# Substitutions at the interface of a two-helix minibinder with CheD

A loop methionine, with a phenylalanine as its neighbor and a patch of glycines close by, marked the site on the target, the probable chemoreceptor glutamine deamidase CheD from Clostridiaceae. The binder was a 63-residue miniprotein that laid two helices across this surface. All structures and binding outcomes described here were computed, and none was measured in an assay.

Target sequence: MKVGIADYKIGTSPQKLITLGLGSCVGIALYDKVKKVGGLSHIMLPDSTAFHRDVKEEKFADTAIPKMIRELCGGSLNTRNLVAKIAGGASMFKFPDKKMTSDIGRRNVEAVEKVLNELGIPILGSHTGGSVGRTMVVDLETFVVDIRTASKSITVL

Starting binder: NKEEILKKLAKAFKISNKLQNLSLIIYEKTGKGDKKIIKEIDKLIDKVHKIIEELIDEYEELQ

Computed backbone of the complex, before any changes:
Amino acid sequence: MKVGIADYKIGTSPQKLITLGLGSCVGIALYDKVKKVGGLSHIMLPDSTAFHRDVKEEKFADTAIPKMIRELCGGSLNTRNLVAKIAGGASMFKFPDKKMTSDIGRRNVEAVEKVLNELGIPILGSHTGGSVGRTMVVDLETFVVDIRTASKSITVL
Amino acid sequence: NKEEILKKLAKAFKISNKLQNLSLIIYEKTGKGDKKIIKEIDKLIDKVHKIIEELIDEYEELQ
Repeated sequence: MKVGIADYKIGTSPQKLITLGLGSCVGIALYDKVKKVGGLSHIMLPDSTAFHRDVKEEKFADTAIPKMIRELCGGSLNTRNLVAKIAGGASMFKFPDKKMTSDIGRRNVEAVEKVLNELGIPILGSHTGGSVGRTMVVDLETFVVDIRTASKSITVL
Repeated sequence: NKEEILKKLAKAFKISNKLQNLSLIIYEKTGKGDKKIIKEIDKLIDKVHKIIEELIDEYEELQ
């Protein structure tokens, strides 16, 4: 099951979830190892503004992660059995214009880590930063996460 | 050929990152996340990401 940019999907064992094209975006895999259900989110931006109404919640770390958890947990925020693995957050600018350039990749990773930490969800593995695009594949039977880059390197989380 | 696809991917990722950065700058300076300009940038990001997905699929088929 493919997850597009600014979207998330929920799945159950033995499904696989995949998201392509993680540049500065971050992929967040959540998993309940007891129920063998999980989700994969592909966020674009670190933080929503004061306009929670009429924002696309899937776009932002601070809104997408709680929304996905509520769907995983049948409307509750019972995170007791949830674990996470994350990937992405590449920096696409090696020659920064210090006056205008925002490291959106780093800001995305920091926001995702902050939200997961505040919710008490341990991050069991991460493949973040750098300057390469990533594909993230989540196996909902085992919670094995494969991180693939355009140069064909594979890292298992 | 695979080398050409990788070059196109690198360009597409840079374009996507620039669009996302522009969206964030506008969002932070105006505080209006649903502005017409941000919606148009989001449409461009969606198009670029469709291209990225197609390029990744094409690259993997050449294995």

Each variant was built on the running best and compared with it. Substitutions always refer to the binder.

## Contacts along both helices

The K18R+L24V variant's predicted affinity for the target decreased sharply. In helix 1, binder K18 had rested against target F93, and binder L24 against target L45 and I104. The variant could not be placed reliably. Valine may have been too short to reach that hydrophobic pair, but the two effects could not be separated.

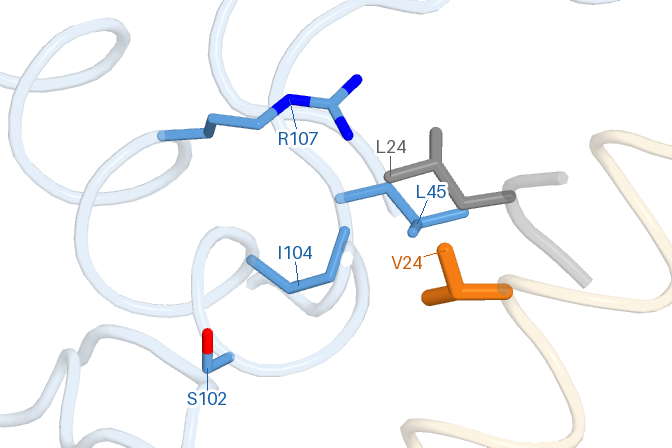
L24V is shown with target L45, S102, I104 and R107, with the old side chain gray, the new one orange and target residues blue. Here and below, any dashes link polar atoms that lie close in one sampled model; only those that persist from model to model count as bonds in the text.

The K14M form was predicted to grip the target far less tightly. Binder K14, in helix 1, had made no persistent contact, and the variant had no dependable pose, so the contacts did not explain the loss.

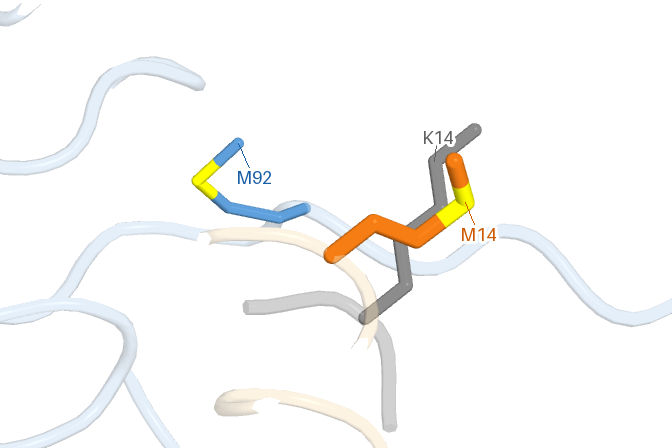
K14M is shown beside target M92.

With G31E+D42Y, the modelled binder held the target much less firmly. Binder G31 lay in the loop between the helices without a steady partner, while D42 in helix 2 had formed a salt bridge with target K59. No convincing complex emerged. Removing that charge or restricting the flexible loop could each have been responsible.

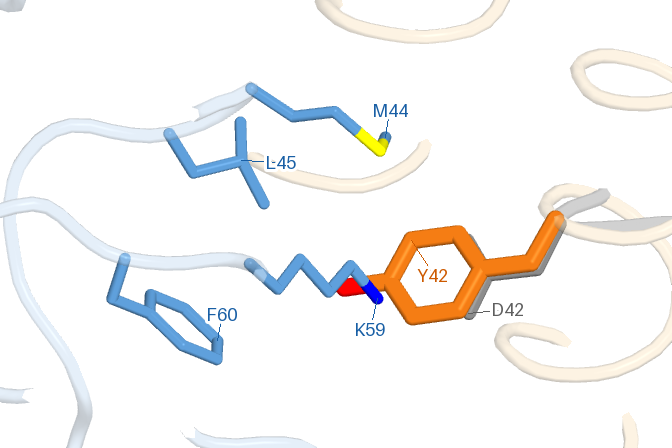
D42Y is overlaid on the earlier design's pose, near target M44, L45, K59 and F60.

L6I+E28Q was expected to weaken binding. In helix 1, binder L6 had touched target A150, and binder E28 had paired with target R107. The variant's placement was uncertain. Glutamine lacks the charge for that salt bridge, although the differently branched isoleucine may also have contributed. The starting design remained the running best.

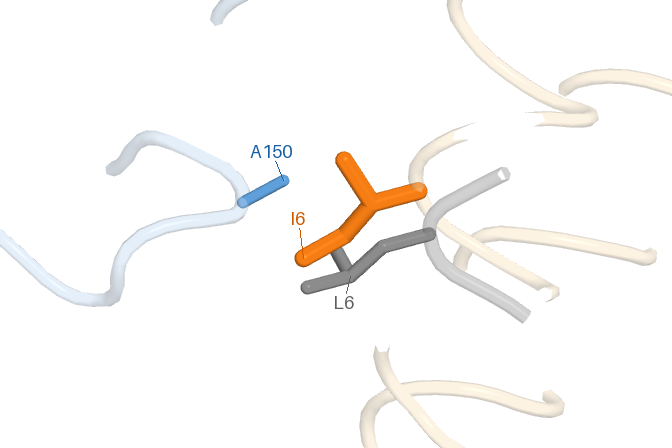
L6I is shown beside target A150.

## The glycine patch and the flanking salt bridges

For F13Y, the computed consequence for complex formation was a gain. The ring at this helix 1 position lay against target G21, G23, M92 and G133 both before and after. Glycines leave the backbone exposed, offering a surface suited to a flat ring. The added hydroxyl showed no hydrogen bond, but binder E53 gained a salt bridge with target K2, perhaps through a small shift in seating. F13Y was carried forward.

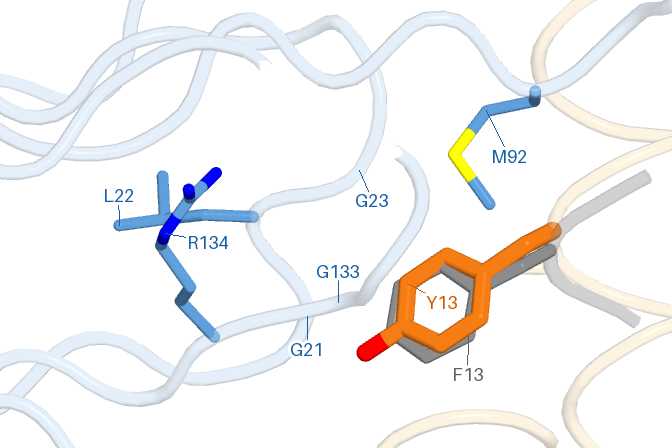
F13Y is shown with target G21, L22, G23, M92, G133 and R134.

The prediction for E53L was that binding went steeply down. Binder E53, in helix 2, had contacted target L20 and formed the new salt bridge with target K2. The leucine variant found no reliable pose, suggesting that a nonpolar side chain could not replace the charge pair.

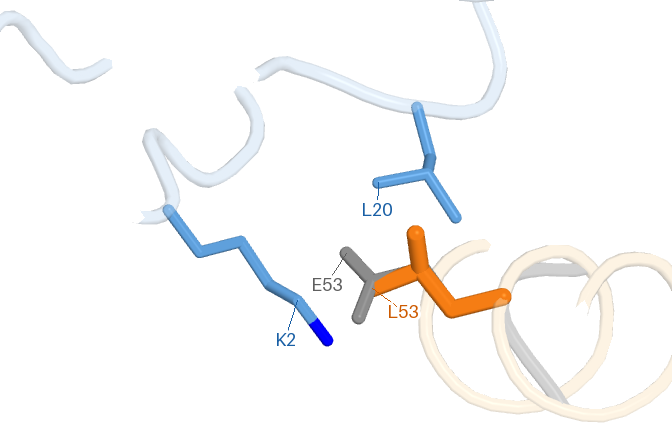
E53L is overlaid on the earlier design's pose, beside target K2 and L20.

The Y27L+E28M variant's computed affinity fell greatly. Near the end of helix 1, binder Y27 had leaned on target F51, and binder E28 had bridged to target R107. The variant could not be positioned with confidence. It gave up an aromatic ring and an acid together, and either may have mattered. Both variants that neutralized E28 had now fared worse, though neither isolated it.

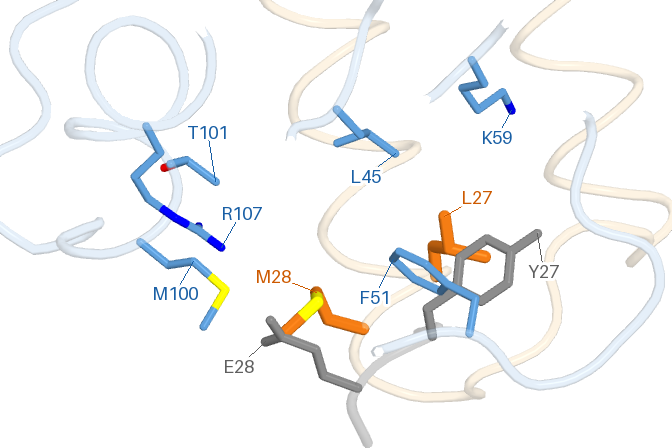
Y27L+E28M is shown with target residues including L45, F51, K59 and R107.

## Around target M92, F93 and I104

The K18A form was predicted to grip about as tightly as the running best, and was not kept. Alanine in helix 1 still touched target F93, as lysine had. That contact apparently needed neither the length nor the charge of lysine.

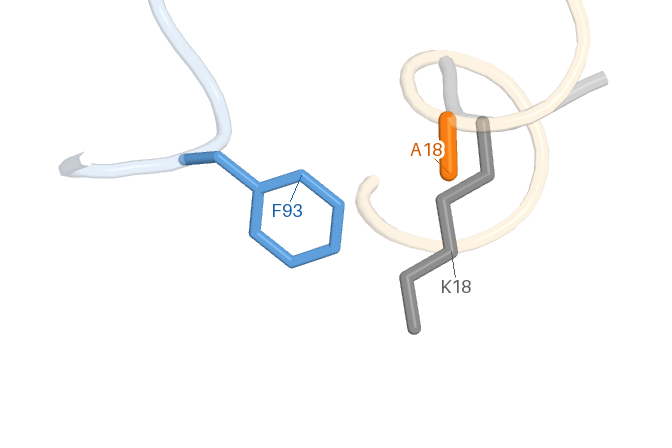
K18A is shown beside target F93.

With N21D, the binder was predicted to hold the target far less firmly. Binder N21, in helix 1, had sat against target I104, and the variant gave no trustworthy pose. Aspartate is nearly the same size as asparagine, so the likely cost was placing a charge against a hydrophobic side chain.

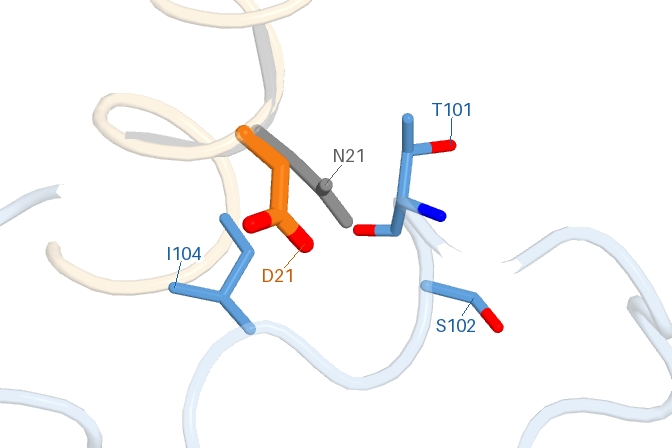
N21D is overlaid on the earlier design's pose, near target T101, S102 and I104.

N17Q was expected to strengthen binding. Binder N17, in helix 1, had hydrogen-bonded to target S24 and touched target M92. Glutamine instead bonded to the backbone of target M92 while lying against target S24, M92 and F93, and binder K14 also came into contact with that methionine. The extra methylene probably let the amide reach the loop's backbone. N17Q joined F13Y in the running best.

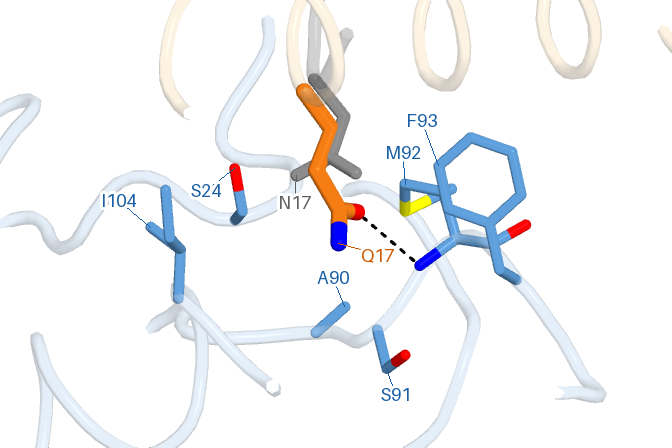
N17Q is shown with target S24, A90, S91, M92, F93 and I104.

## Charged positions on helix 2

For E60R+L62M, modelled complex formation showed essentially no difference. Neither helix 2 position had engaged the target steadily. Binder M62 stayed free, while binder R60 approached the like charge of target R148. Elsewhere, binder Q17 touched target I104, and the backbone of binder G31 hydrogen-bonded to target H52. These changes may have been minor or may have cancelled. The pair was not kept.

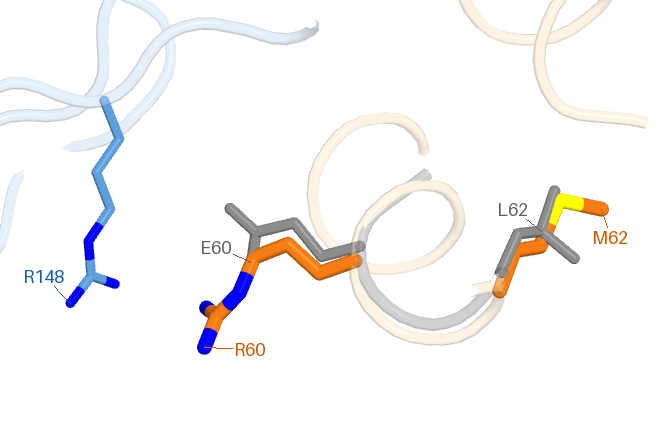
E60R+L62M is shown with target R148.

The call for D42E was that predicted binding dropped far below that of the running best. Binder D42 had been paired with target K59, and the variant had no well-defined pose despite keeping the charge. This suggested that the position depended on the shorter reach of aspartate.

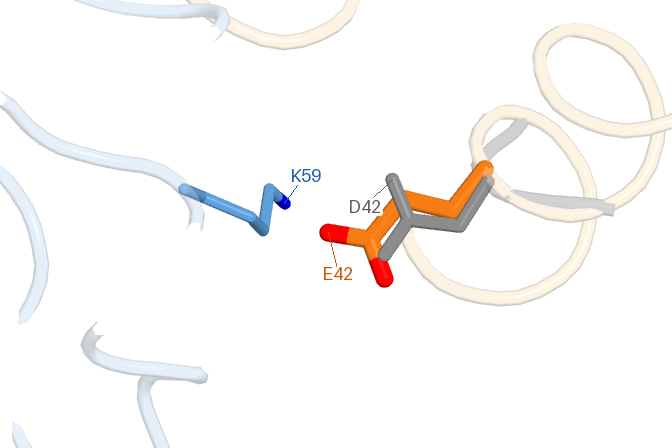
D42E is overlaid on the earlier design's pose, beside target K59.

## The middle of helix 1 and outlying positions

The K14R+K32L variant's predicted affinity was roughly maintained. Arginine lay against target M92 and F93 as lysine had, plausibly because both have a long aliphatic stem. In the binder's loop, L32 only grazed target H52, which K32 had contacted more fully, and binder Q17 gained contact with target I104. The running best was unchanged.

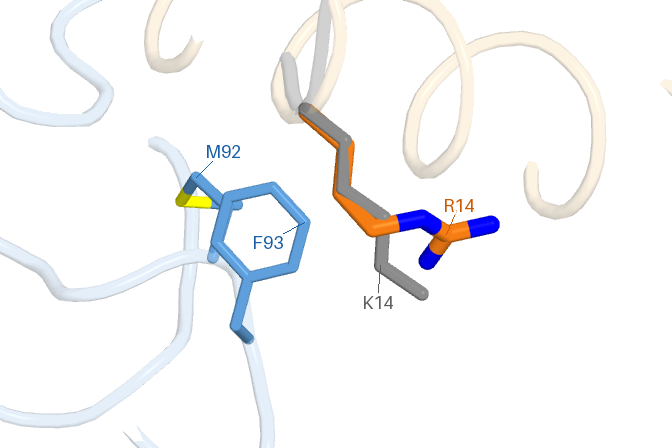
K14R is shown with target M92 and F93.

The K14I+Q17H form gripped the target less tightly in the prediction. Binder I14 reached target F93 but no longer M92. Binder H17 touched both and hydrogen-bonded to target S24, but lacked glutamine's bond to the M92 backbone. Binder Q20 also lost its bond to target S24, and binder K35 its salt bridge with target D54. A looser hold on the methionine loop was a plausible cause, though neither substitution was tested alone.

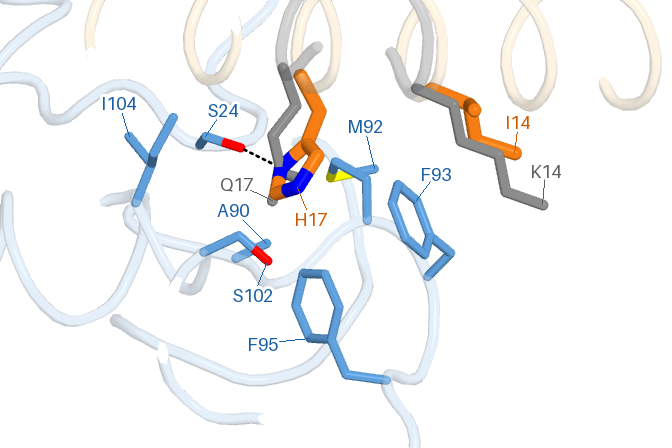
K14I+Q17H is shown with target residues including S24, M92, F93 and I104.

With Q20I+Y59L, the modelled binder held the target more firmly. In helix 1, binder Q20 had hydrogen-bonded to target S24 and touched target M44, whereas isoleucine settled against target L45 and I104. In helix 2, binder L59 kept tyrosine's contact with target A150 but lost the hydrogen bond to its backbone, and binder L6 also left that alanine. Added hydrophobic burial may have outweighed the lost bonds, but the credit belonged to the pair. Both were carried forward.

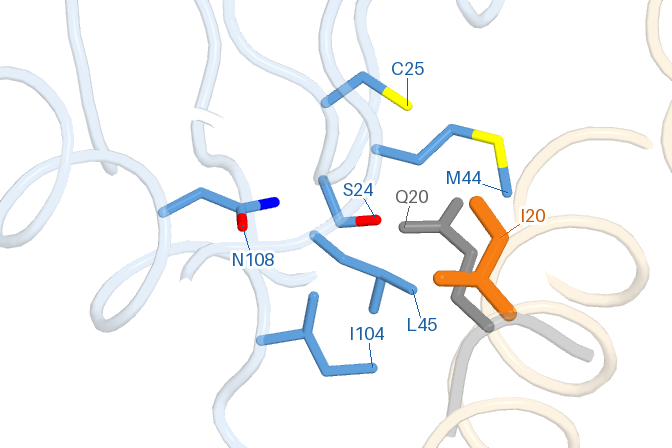
Q20I is shown with target S24, C25, M44, L45, I104 and N108.

K14M+T30F was expected to leave binding about unchanged, and was not kept. Binder M14 retained target F93 but lost M92, and binder position 30, at the end of helix 1, had no stable partner in either form. K14M alone had been very costly in the starting design, so its effect apparently depended on the rest of the sequence.

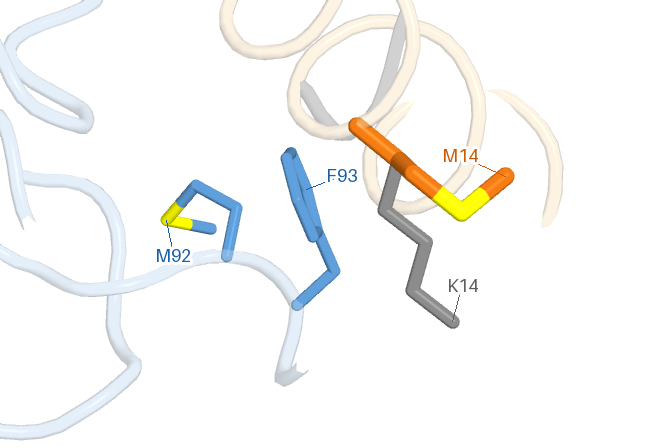
K14M is shown with target M92 and F93.

## Target L20 and G21, and the binder's N-terminal end

For Y13L+H49W, the predicted effect on complex formation was a large loss. Binder L13 kept target G21 and M92 but no longer covered target G23 and G133. In helix 2, binder H49 had touched target I5 and G21 and hydrogen-bonded to the backbone of target L20. Tryptophan lost that bond while spreading onto target G4, L20 and H42, and binder L6 regained target A150. The added contacts apparently could not offset the missing ring at position 13, the missing bond, or both.

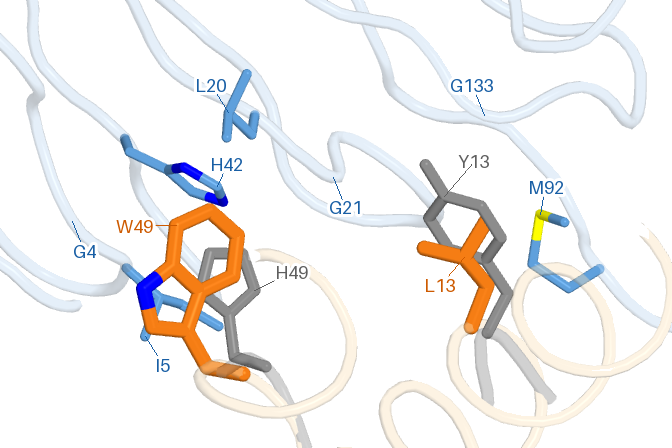
Y13L+H49W is shown with target G4, I5, L20, G21, H42, M92 and G133.

For I5V, predicted binding stayed essentially flat. Neither side chain at this early helix 1 position made lasting contact with the target, which probably explained the tolerance. The substitution was not kept.

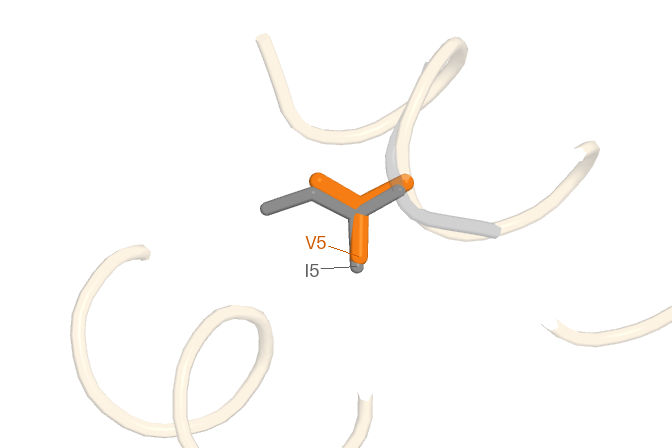
I5V is shown with no target residue close enough to be drawn.

## The assembled interface

The best design overall carried F13Y+N17Q+Q20I+Y59L. It was predicted to bind far better than the starting design, and its interface was modelled with confidence.

Final binder: NKEEILKKLAKAYKISQKLINLSLIIYEKTGKGDKKIIKEIDKLIDKVHKIIEELIDELEELQ

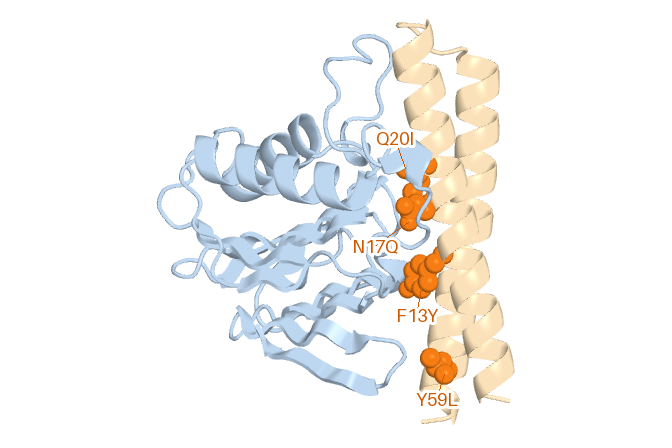
The whole final complex is shown with the target pale blue, the binder pale orange and the side chains that differ from the start as orange spheres.

The predictions favored a binder whose first helix placed an aromatic ring at position 13 over the target's glycine patch, with tyrosine preferred to phenylalanine, and a glutamine at position 17 reaching the backbone of target M92. Single substitutions supported both choices. Hydrophobic binder residues I20 and L24 suited target L45 and I104, while binder Y27 met target F51, H49 bonded to the target L20 backbone and L59 met target A150. The evidence for these came only from paired substitutions.

Around this core, the predictions favored acids facing the target's basic residues: binder D42 at target K59, binder E53 at target K2 and, less certainly, binder E28 at target R107. They argued against neutralizing those acids, lengthening D42 even to glutamate, or putting aspartate at binder position 21 beside target I104. Binder positions 5, 30, 32, 60 and 62 tolerated the changes tried, and position 18 accepted alanine. Position 14 gave mixed results, leaving lysine or arginine the safer predicted choice against target M92 and F93.